The surface covered by this nanobody lay on a Toprim domain-containing protein from a Candidatus Bathyarchaeota archaeon. It comprised two helical segments, which presented a tryptophan and a methionine among polar neighbours, and adjoining loops bearing acidic and basic side chains.

Target sequence: MNSSIRRKLEEIEKTIRKLISQSESGVPIIVEGRRDEVALRRLKIQGEIICLKARGDSFHDFTWNLTGDREVAVLTDFDREGTYLAARLVDELTHMKVKADITAWKRLKALCRPDVRAVEELAEYVERLRRESASD

Starting nanobody (VHH, 121 residues): EVQLVESGGRLVRTGGSLRLSCAASGRTSSIATMGWFRQAPGKEREVVAAIFWDDDSTWHADFVKGRFTISRDNAKNTVYLQMNSLKPEDTAVYYCAAVLRRIRSSSFSYWGQGTQVTVSS

Here is the predicted structure of the unmutated complex.
């Protein structure tokens, strides 16, 4: 029923608006790769996005470079590997006194799986839901 | 630009103590974090300790378990690593590192040249 789709879309849009606001306040968002970044830019996220896999840094060097921030938002993929990476980031960053915020990740995973497995798919999924909710 | 100069590395005996220093110069007002890494031959570089410049809170890796203490001299932009109860496995080149506060779309880290610490059995 279109009301169920509209309700789901409303919750996704609310989560994305919180991410946009968080990004505008200077909190960088950690994603796995460049395609994830492109998807987030399509969703109007304009602040710093940092790609975990972009530079070949060791995981420890990557997390060290994040200590220039006291908070980051984590948005890895919603599959098993992405969940493992999110847990590793939370653990390592917490030890280095950096807040690793997974609130949006948890919410989007719950709302968008199984249809979305990677962040790179998120923008197209949201655009599809927008069309489906408007056809009523 | 930030320059980091380490000093204090030398040969010490097992159980001994050593204090490393790292002086930061240049555009130091943007520093958010300073710390120490070490790299033993054939091993990956690993973080030893860090100090945050906003509140002087500190962090130490588990493998140094109260033997090493990072500290800071606020007046001189100098960071120290006090190393006590040294073991042969602490033998490594020790690097000072700094991370600048993120401004807009970039973040930078700077590294010293390293100072050799050798712990003899």
């Amino acid at each position: 029923m279109n009301s169920s789709i509209r309700r789901k879309l409303e919750e996704i849009e609310k989560t994305i608006r919180k991410l946009i606001s968080q990004s505008e306040s200077g909190v960088p968002i950690i994603v796995e790769g460049r395609r994830d970044e492109v998807a987030l830019r399509r969703l109007k996220i304009q602040g710093e996005i940092i790609c975990l896999k972009a530079r070949g840094d060791s995981f420890h060097d990557f997390t060290w470079n994040l200590t220039g921030d006291r908070e980051v938002a984590v948005l890895t993929d919603f599959d098993r590997e992405g969940t493992y990476l999110a847990a590793r980031l939370v653990d390592e960053l917490t030890h280095m006194k950096v807040k690793a915020d997974i609130t949006a990740w948890k919410r989007l995973k719950a709302l968008c799986r199984p249809d979305v497995r990677a962040v790179e798919e998120l923008a197209e999924y949201v655009e599809r839901l927008r069309r489906e909710s408007a056809s009523d | 630009e930030v320059q980091l100069v380490e000093s204090g590395g030398r040969l010490v005996r097992t159980g001994g103590s050593l204090r490393l220093s790292c002086a930061a110069s240049g555009r130091t007002s943007s520093i958010a974090t300073m710390g120490w890494f070490r790299q033993a031959p054939g091993k990956e570089r690993e973080v030893v300790a860090a100090i945050f410049w906003d509140d002087d809170s500190t962090w130490h890796a588990d493998f140094v378990k109260g033997r090493f203490t990072i500290s800071r001299d606020n007046a001189k932009n100098t960071v120290y690593l006090q190393m006590n109860s040294l073991k042969p496995e602490d033998t490594a080149v020790y690097y000072c590192a700094a991370v600048l506060r993120r401004i807009r779309s970039s973040s930078f880290s700077y590294w010293g040249q390293g100072t050799q610490v050798t712990v003899s059995s």

All structures and binding changes described here were computed, not measured. Residues are numbered sequentially along each chain, not by an antibody scheme.

In the starting complex, binder residues T33, F37, V47, A50, A97 and V99 surrounded target W64. In CDR2, F52 lay against target M96 and K97, and W59 against target H95. Salt bridges joined binder R45 to target D61, binder D54 to target R70, and binder R102 to target E48 and D69. Each variant was built on and compared with the best design so far, termed the reference.

F52Y+A98M ranked higher than the starting design and became the reference. In CDR2, the phenylalanine had rested on target M96 and K97, whereas the tyrosine lay against target T67 and R70 and hydrogen-bonded to the M96 backbone. A ring bearing a hydroxyl plausibly suits this partly polar site. Binder position 98, in CDR3, only grazed target W64 before and after, and binder R102 lost its packing against target E48. This variant alone could not separate the two substitutions.

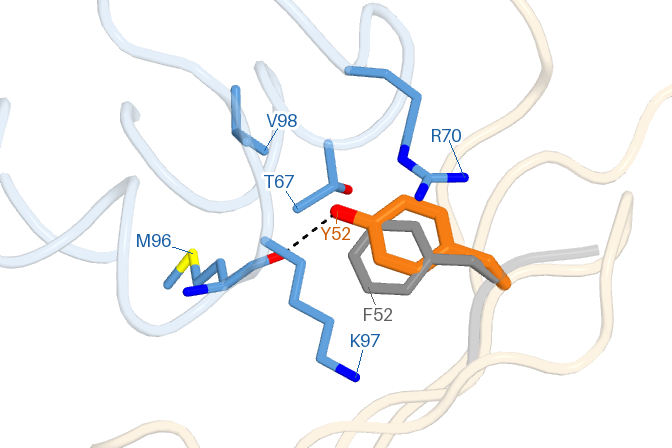
F52Y is shown with the old side chain in gray, the new one in orange, and target T67, R70, M96, K97 and V98 in blue. Each close-up shows one of several predicted models, with close polar atoms joined by dashes; the text follows the consensus of the predictions, so the two can differ.

S57Y+S109D was predicted to weaken binding greatly and was discarded. In CDR2, Y57 packed against target K97, which the serine had scarcely reached, but the backbone hydrogen bond from binder T58 to K97 disappeared. In CDR3, the hydrogen bond between S109 and target N65 gave way to a glancing contact by the aspartate. The lost hydrogen bonds may have outweighed the added packing, although either substitution could have been responsible.

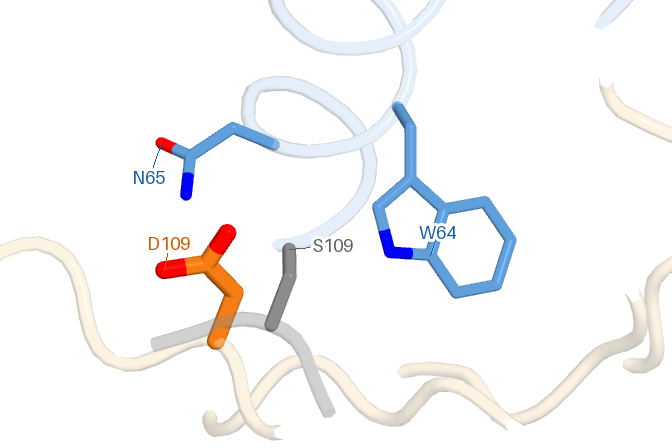
S109D is shown with target W64 and N65.

With A32V, predicted affinity decreased, and the alanine was kept. This CDR1 residue had made only marginal contact with target G68, and the valine packed against it. Closer contact thus brought no benefit. A branched side chain may be awkward so near the target backbone, but the contacts themselves did not explain the decrease.

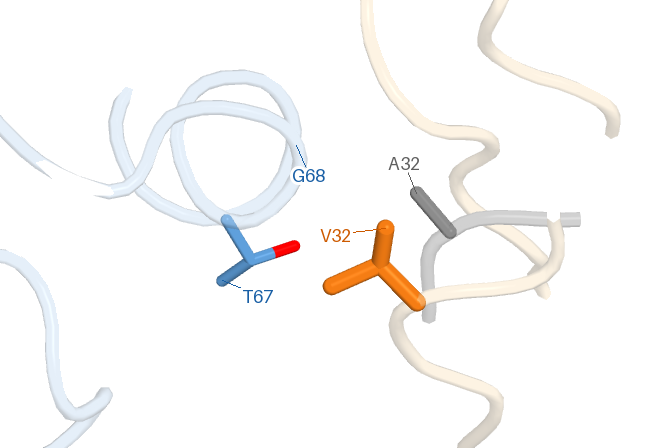
A32V is shown beside target T67 and G68.

Y52R was predicted to destabilize the complex markedly and was not retained. The arginine preserved the hydrogen bond to the target M96 backbone and added one to the T67 backbone, while its packing shifted from target T67 and R70 to W64 and M96. Nearby, binder D55 lost a salt bridge to target R70, and binder T58 its backbone bond to target K97. A flexible cation close to these two basic residues may have unsettled CDR2 as a whole.

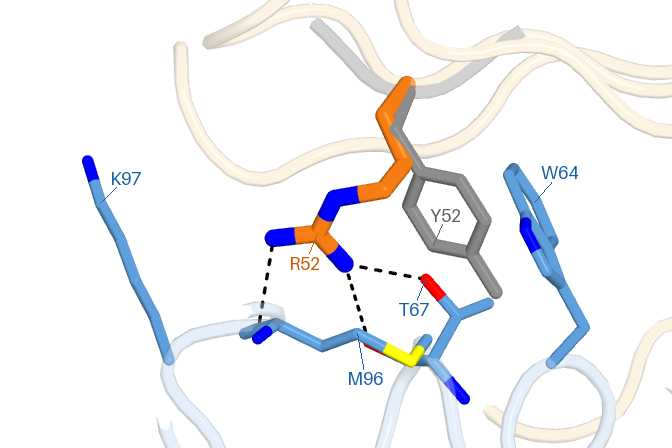
Y52R is shown with target W64, T67, M96 and K97, with the old binder superimposed on the new pose.

D54W ranked lower, leaving the reference unchanged. The CDR2 aspartate had formed a salt bridge with target R70, whereas the tryptophan simply lay against it. Binder D55 also lost its salt bridge to R70, and binder Y52 exchanged contact with R70 for contact with target K97. This arginine appeared to be better served by charge pairing than by a large aromatic neighbour.

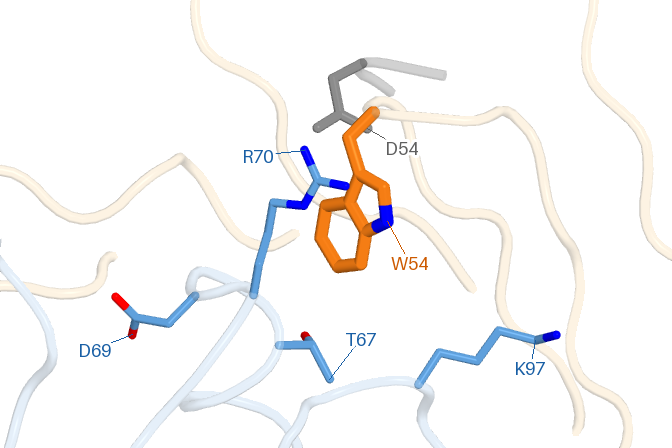
D54W is shown among target T67, D69, R70 and K97.

Predicted affinity increased with S106G, which was carried forward. Serine and glycine alike made only slight contact with target E48, so the contacts offered no explanation. Glycine can adopt backbone conformations unfavorable to other residues and may have eased the fit of CDR3, but this remained conjecture.

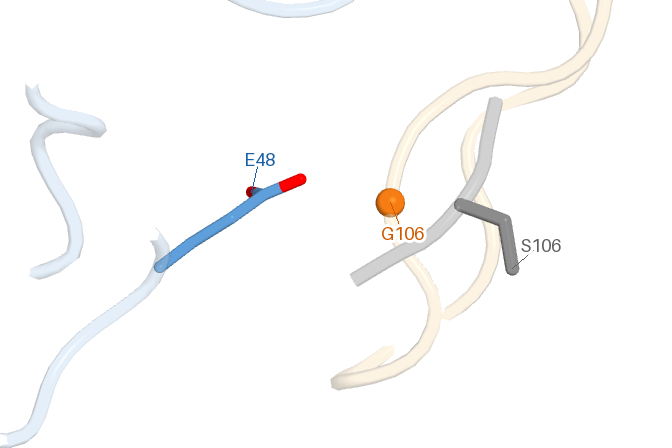
S106G is shown with target E48.

The reversion Y52F ranked far below the new reference, and the tyrosine stayed. The phenylalanine still touched target T67 and also lay against M96 and K97, but it lacked both the hydrogen bond to the M96 backbone and the contact with R70. Binder V47 also ceased to pack against target W64. Because only a hydroxyl had been removed, this variant isolated its value and suggested that F52Y had contributed to the earlier gain.

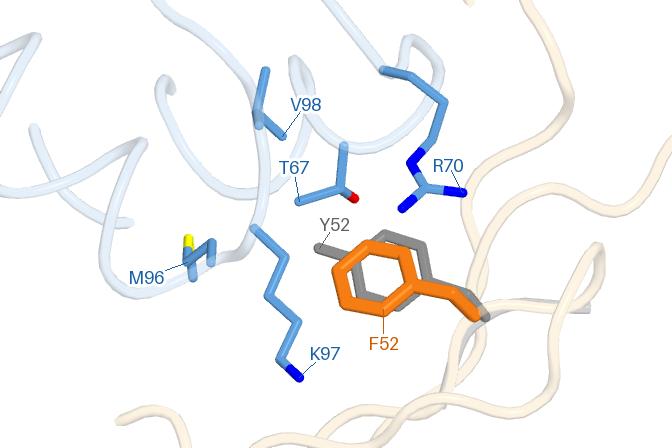
Y52F is shown with target T67, R70, M96, K97 and V98.

Y52Q+D54Y was predicted to weaken binding and was set aside. The glutamine maintained the hydrogen bond to the target M96 backbone without the ring's packing against T67 and R70, and Y54 replaced a salt bridge to R70 with packing. Binder V47, D55 and T58 lost their respective interactions with target W64, R70 and K97. As with Y52R, the hydrogen bond alone seemed insufficient, though here the second substitution confounded the comparison.

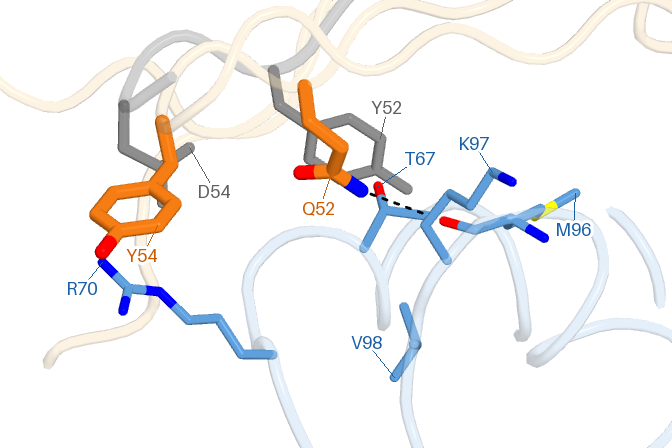
Y52Q+D54Y is shown with target T67, R70, M96, K97 and V98.

T58D left predicted affinity essentially unchanged and was not adopted. This CDR2 position bonded to target K97 through its backbone in both designs, which probably explains why a different side chain was tolerated. Packing of binder V47 against target W64 and of binder W111 against target D61 was lost without an evident net cost.

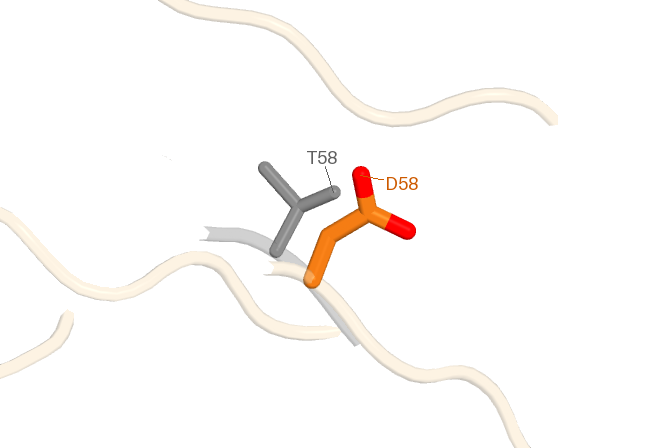
T58D is shown with no target residue near enough to be drawn.

For M34I+Y52L, predicted affinity decreased sharply, and the reference stood. Position 34, in CDR1, remained at the fringe of target W64. The leucine touched target K97 but reproduced none of the tyrosine's interactions with T67, R70 or the M96 backbone. Binder T33, D55 and T58 lost polar links to the target T67 backbone, R70 and K97, respectively. New contacts from binder S57 to target K97, and from binder R102 to target E48 and D69, did not compensate. Given the result for Y52F, removal of the tyrosine was the likelier cause, although M34I was not tested alone.

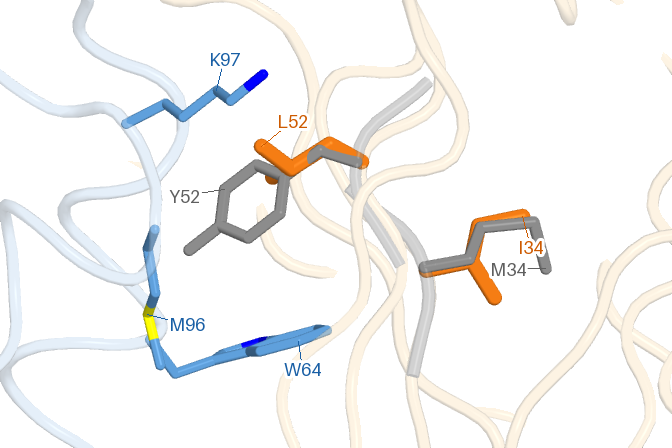
M34I+Y52L is shown with target W64, M96 and K97, with the old binder overlaid on the new pose.

T33S was predicted to destabilize the complex, so the threonine was retained. In CDR1, T33 had packed against target W64 and T67 and hydrogen-bonded to both the side chain and the backbone of T67. The serine kept only the side-chain bond, and binder V47 lost its packing against W64. The threonine methyl group probably supplied nonpolar contact while helping to orient the hydroxyl.

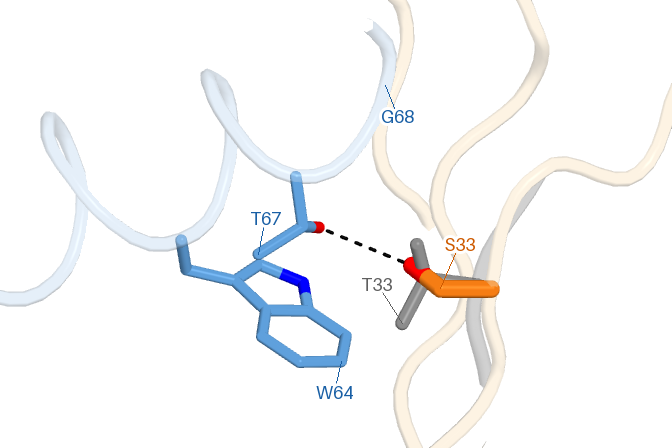
T33S is shown beside target W64, T67 and G68.

T33K+M34V ranked far lower and was rejected. The binder could not be placed reliably on the target, so no new contacts could be assigned. A long, charged lysine may not fit where the threonine had nestled against target W64 and T67. An effect of M34V on the binder's own fold could not be excluded, even though the methionine had hardly met the target.

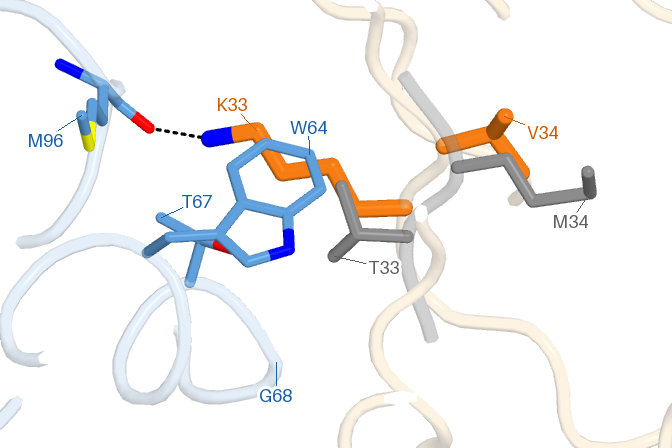
T33K+M34V is shown with target W64, T67, G68 and M96.

Y52F+V99A was predicted to weaken binding severely and was also dropped. Again, no dependable model of the complex emerged. In the reference, Y52 had bonded to the target M96 backbone, and V99, in CDR3, had flanked target W64. Loss of the hydroxyl had already proved costly by itself, so any further penalty from shortening the valine was unresolved.

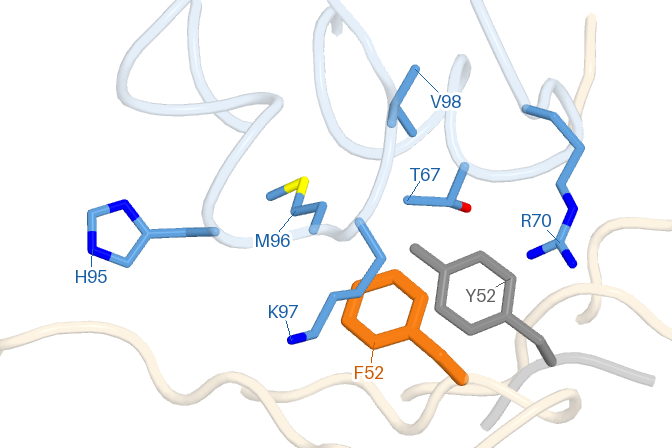
Y52F is shown with target T67, R70, H95, M96, K97 and V98.

D56G+R102K was predicted to strengthen binding and became the reference. Neither position 56 in CDR2 nor position 102 in CDR3 held a persistent target contact before or after, as the initial salt bridges of R102 were no longer a steady feature. The contacts therefore did not account for the gain. Altered loop flexibility or charge may have contributed, but neither substitution could be credited individually.

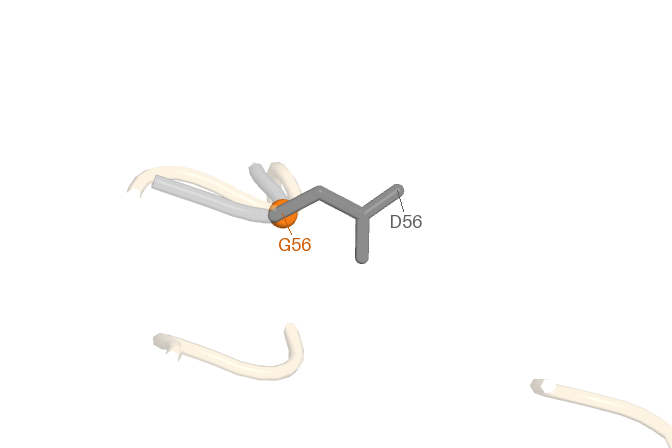
D56G is shown with no target residue close enough to appear.

V99T+S107L produced a large decrease in predicted affinity and was not kept. Within CDR3, T99 still lay against target W64 but brought a hydroxyl to a previously nonpolar contact. L107 packed against target L66 and G68, while the backbone hydrogen bond that S107 had made to target N65 was lost. Also lost were a hydrogen bond from binder T33 to target T67, a salt bridge from binder R101 to target E48, and packing of binder W111 against target D61. Either polarity beside W64 or displacement of the loop by leucine could have been responsible.

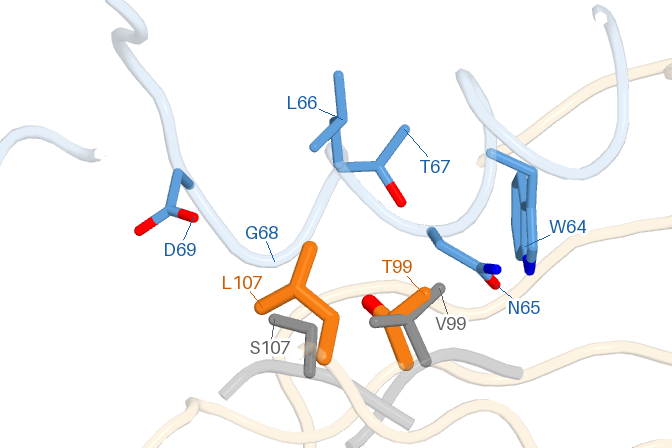
V99T+S107L is shown with target W64, N65, L66, T67, G68 and D69.

The best design overall carried F52Y+D56G+A98M+R102K+S106G. It ranked far higher than the starting nanobody, and its interface was predicted with confidence.

Final sequence: EVQLVESGGRLVRTGGSLRLSCAASGRTSSIATMGWFRQAPGKEREVVAAIYWDDGSTWHADFVKGRFTISRDNAKNTVYLQMNSLKPEDTAVYYCAMVLRKIRSGSFSYWGQGTQVTVSS

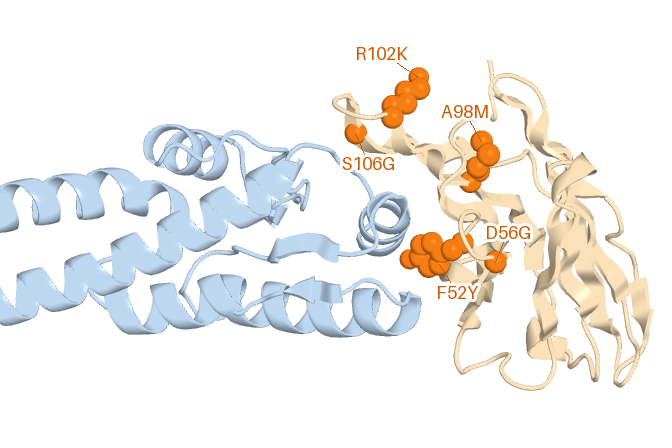
The whole final complex is shown with the target in pale blue, the binder in pale orange, and side chains that differ from the start as orange spheres.

Taken together, the predictions favored a binder that enclosed target W64 in largely nonpolar side chains, here F37, V47, A50, W59, A97, V99 and W111, with threonine at position 33 to bridge target W64 and T67. At binder position 52 they favored tyrosine, the only residue tried that both packed against target T67 and R70 and bonded to the M96 backbone. Around this core, the preferred design paired binder D54 and D55 with target R70, binder R45 with target D61, and binder R101 with target E48 and D69. It also kept hydrogen bonds from binder S109 and the S107 backbone to target N65, and from the binder T58 backbone to target K97. Glycine was favored at binder position 106, for reasons the contacts did not reveal. The predictions disfavored replacing binder Y52 or T33, enlarging A32, and variants that gained bulky packing at the expense of peripheral salt bridges or hydrogen bonds.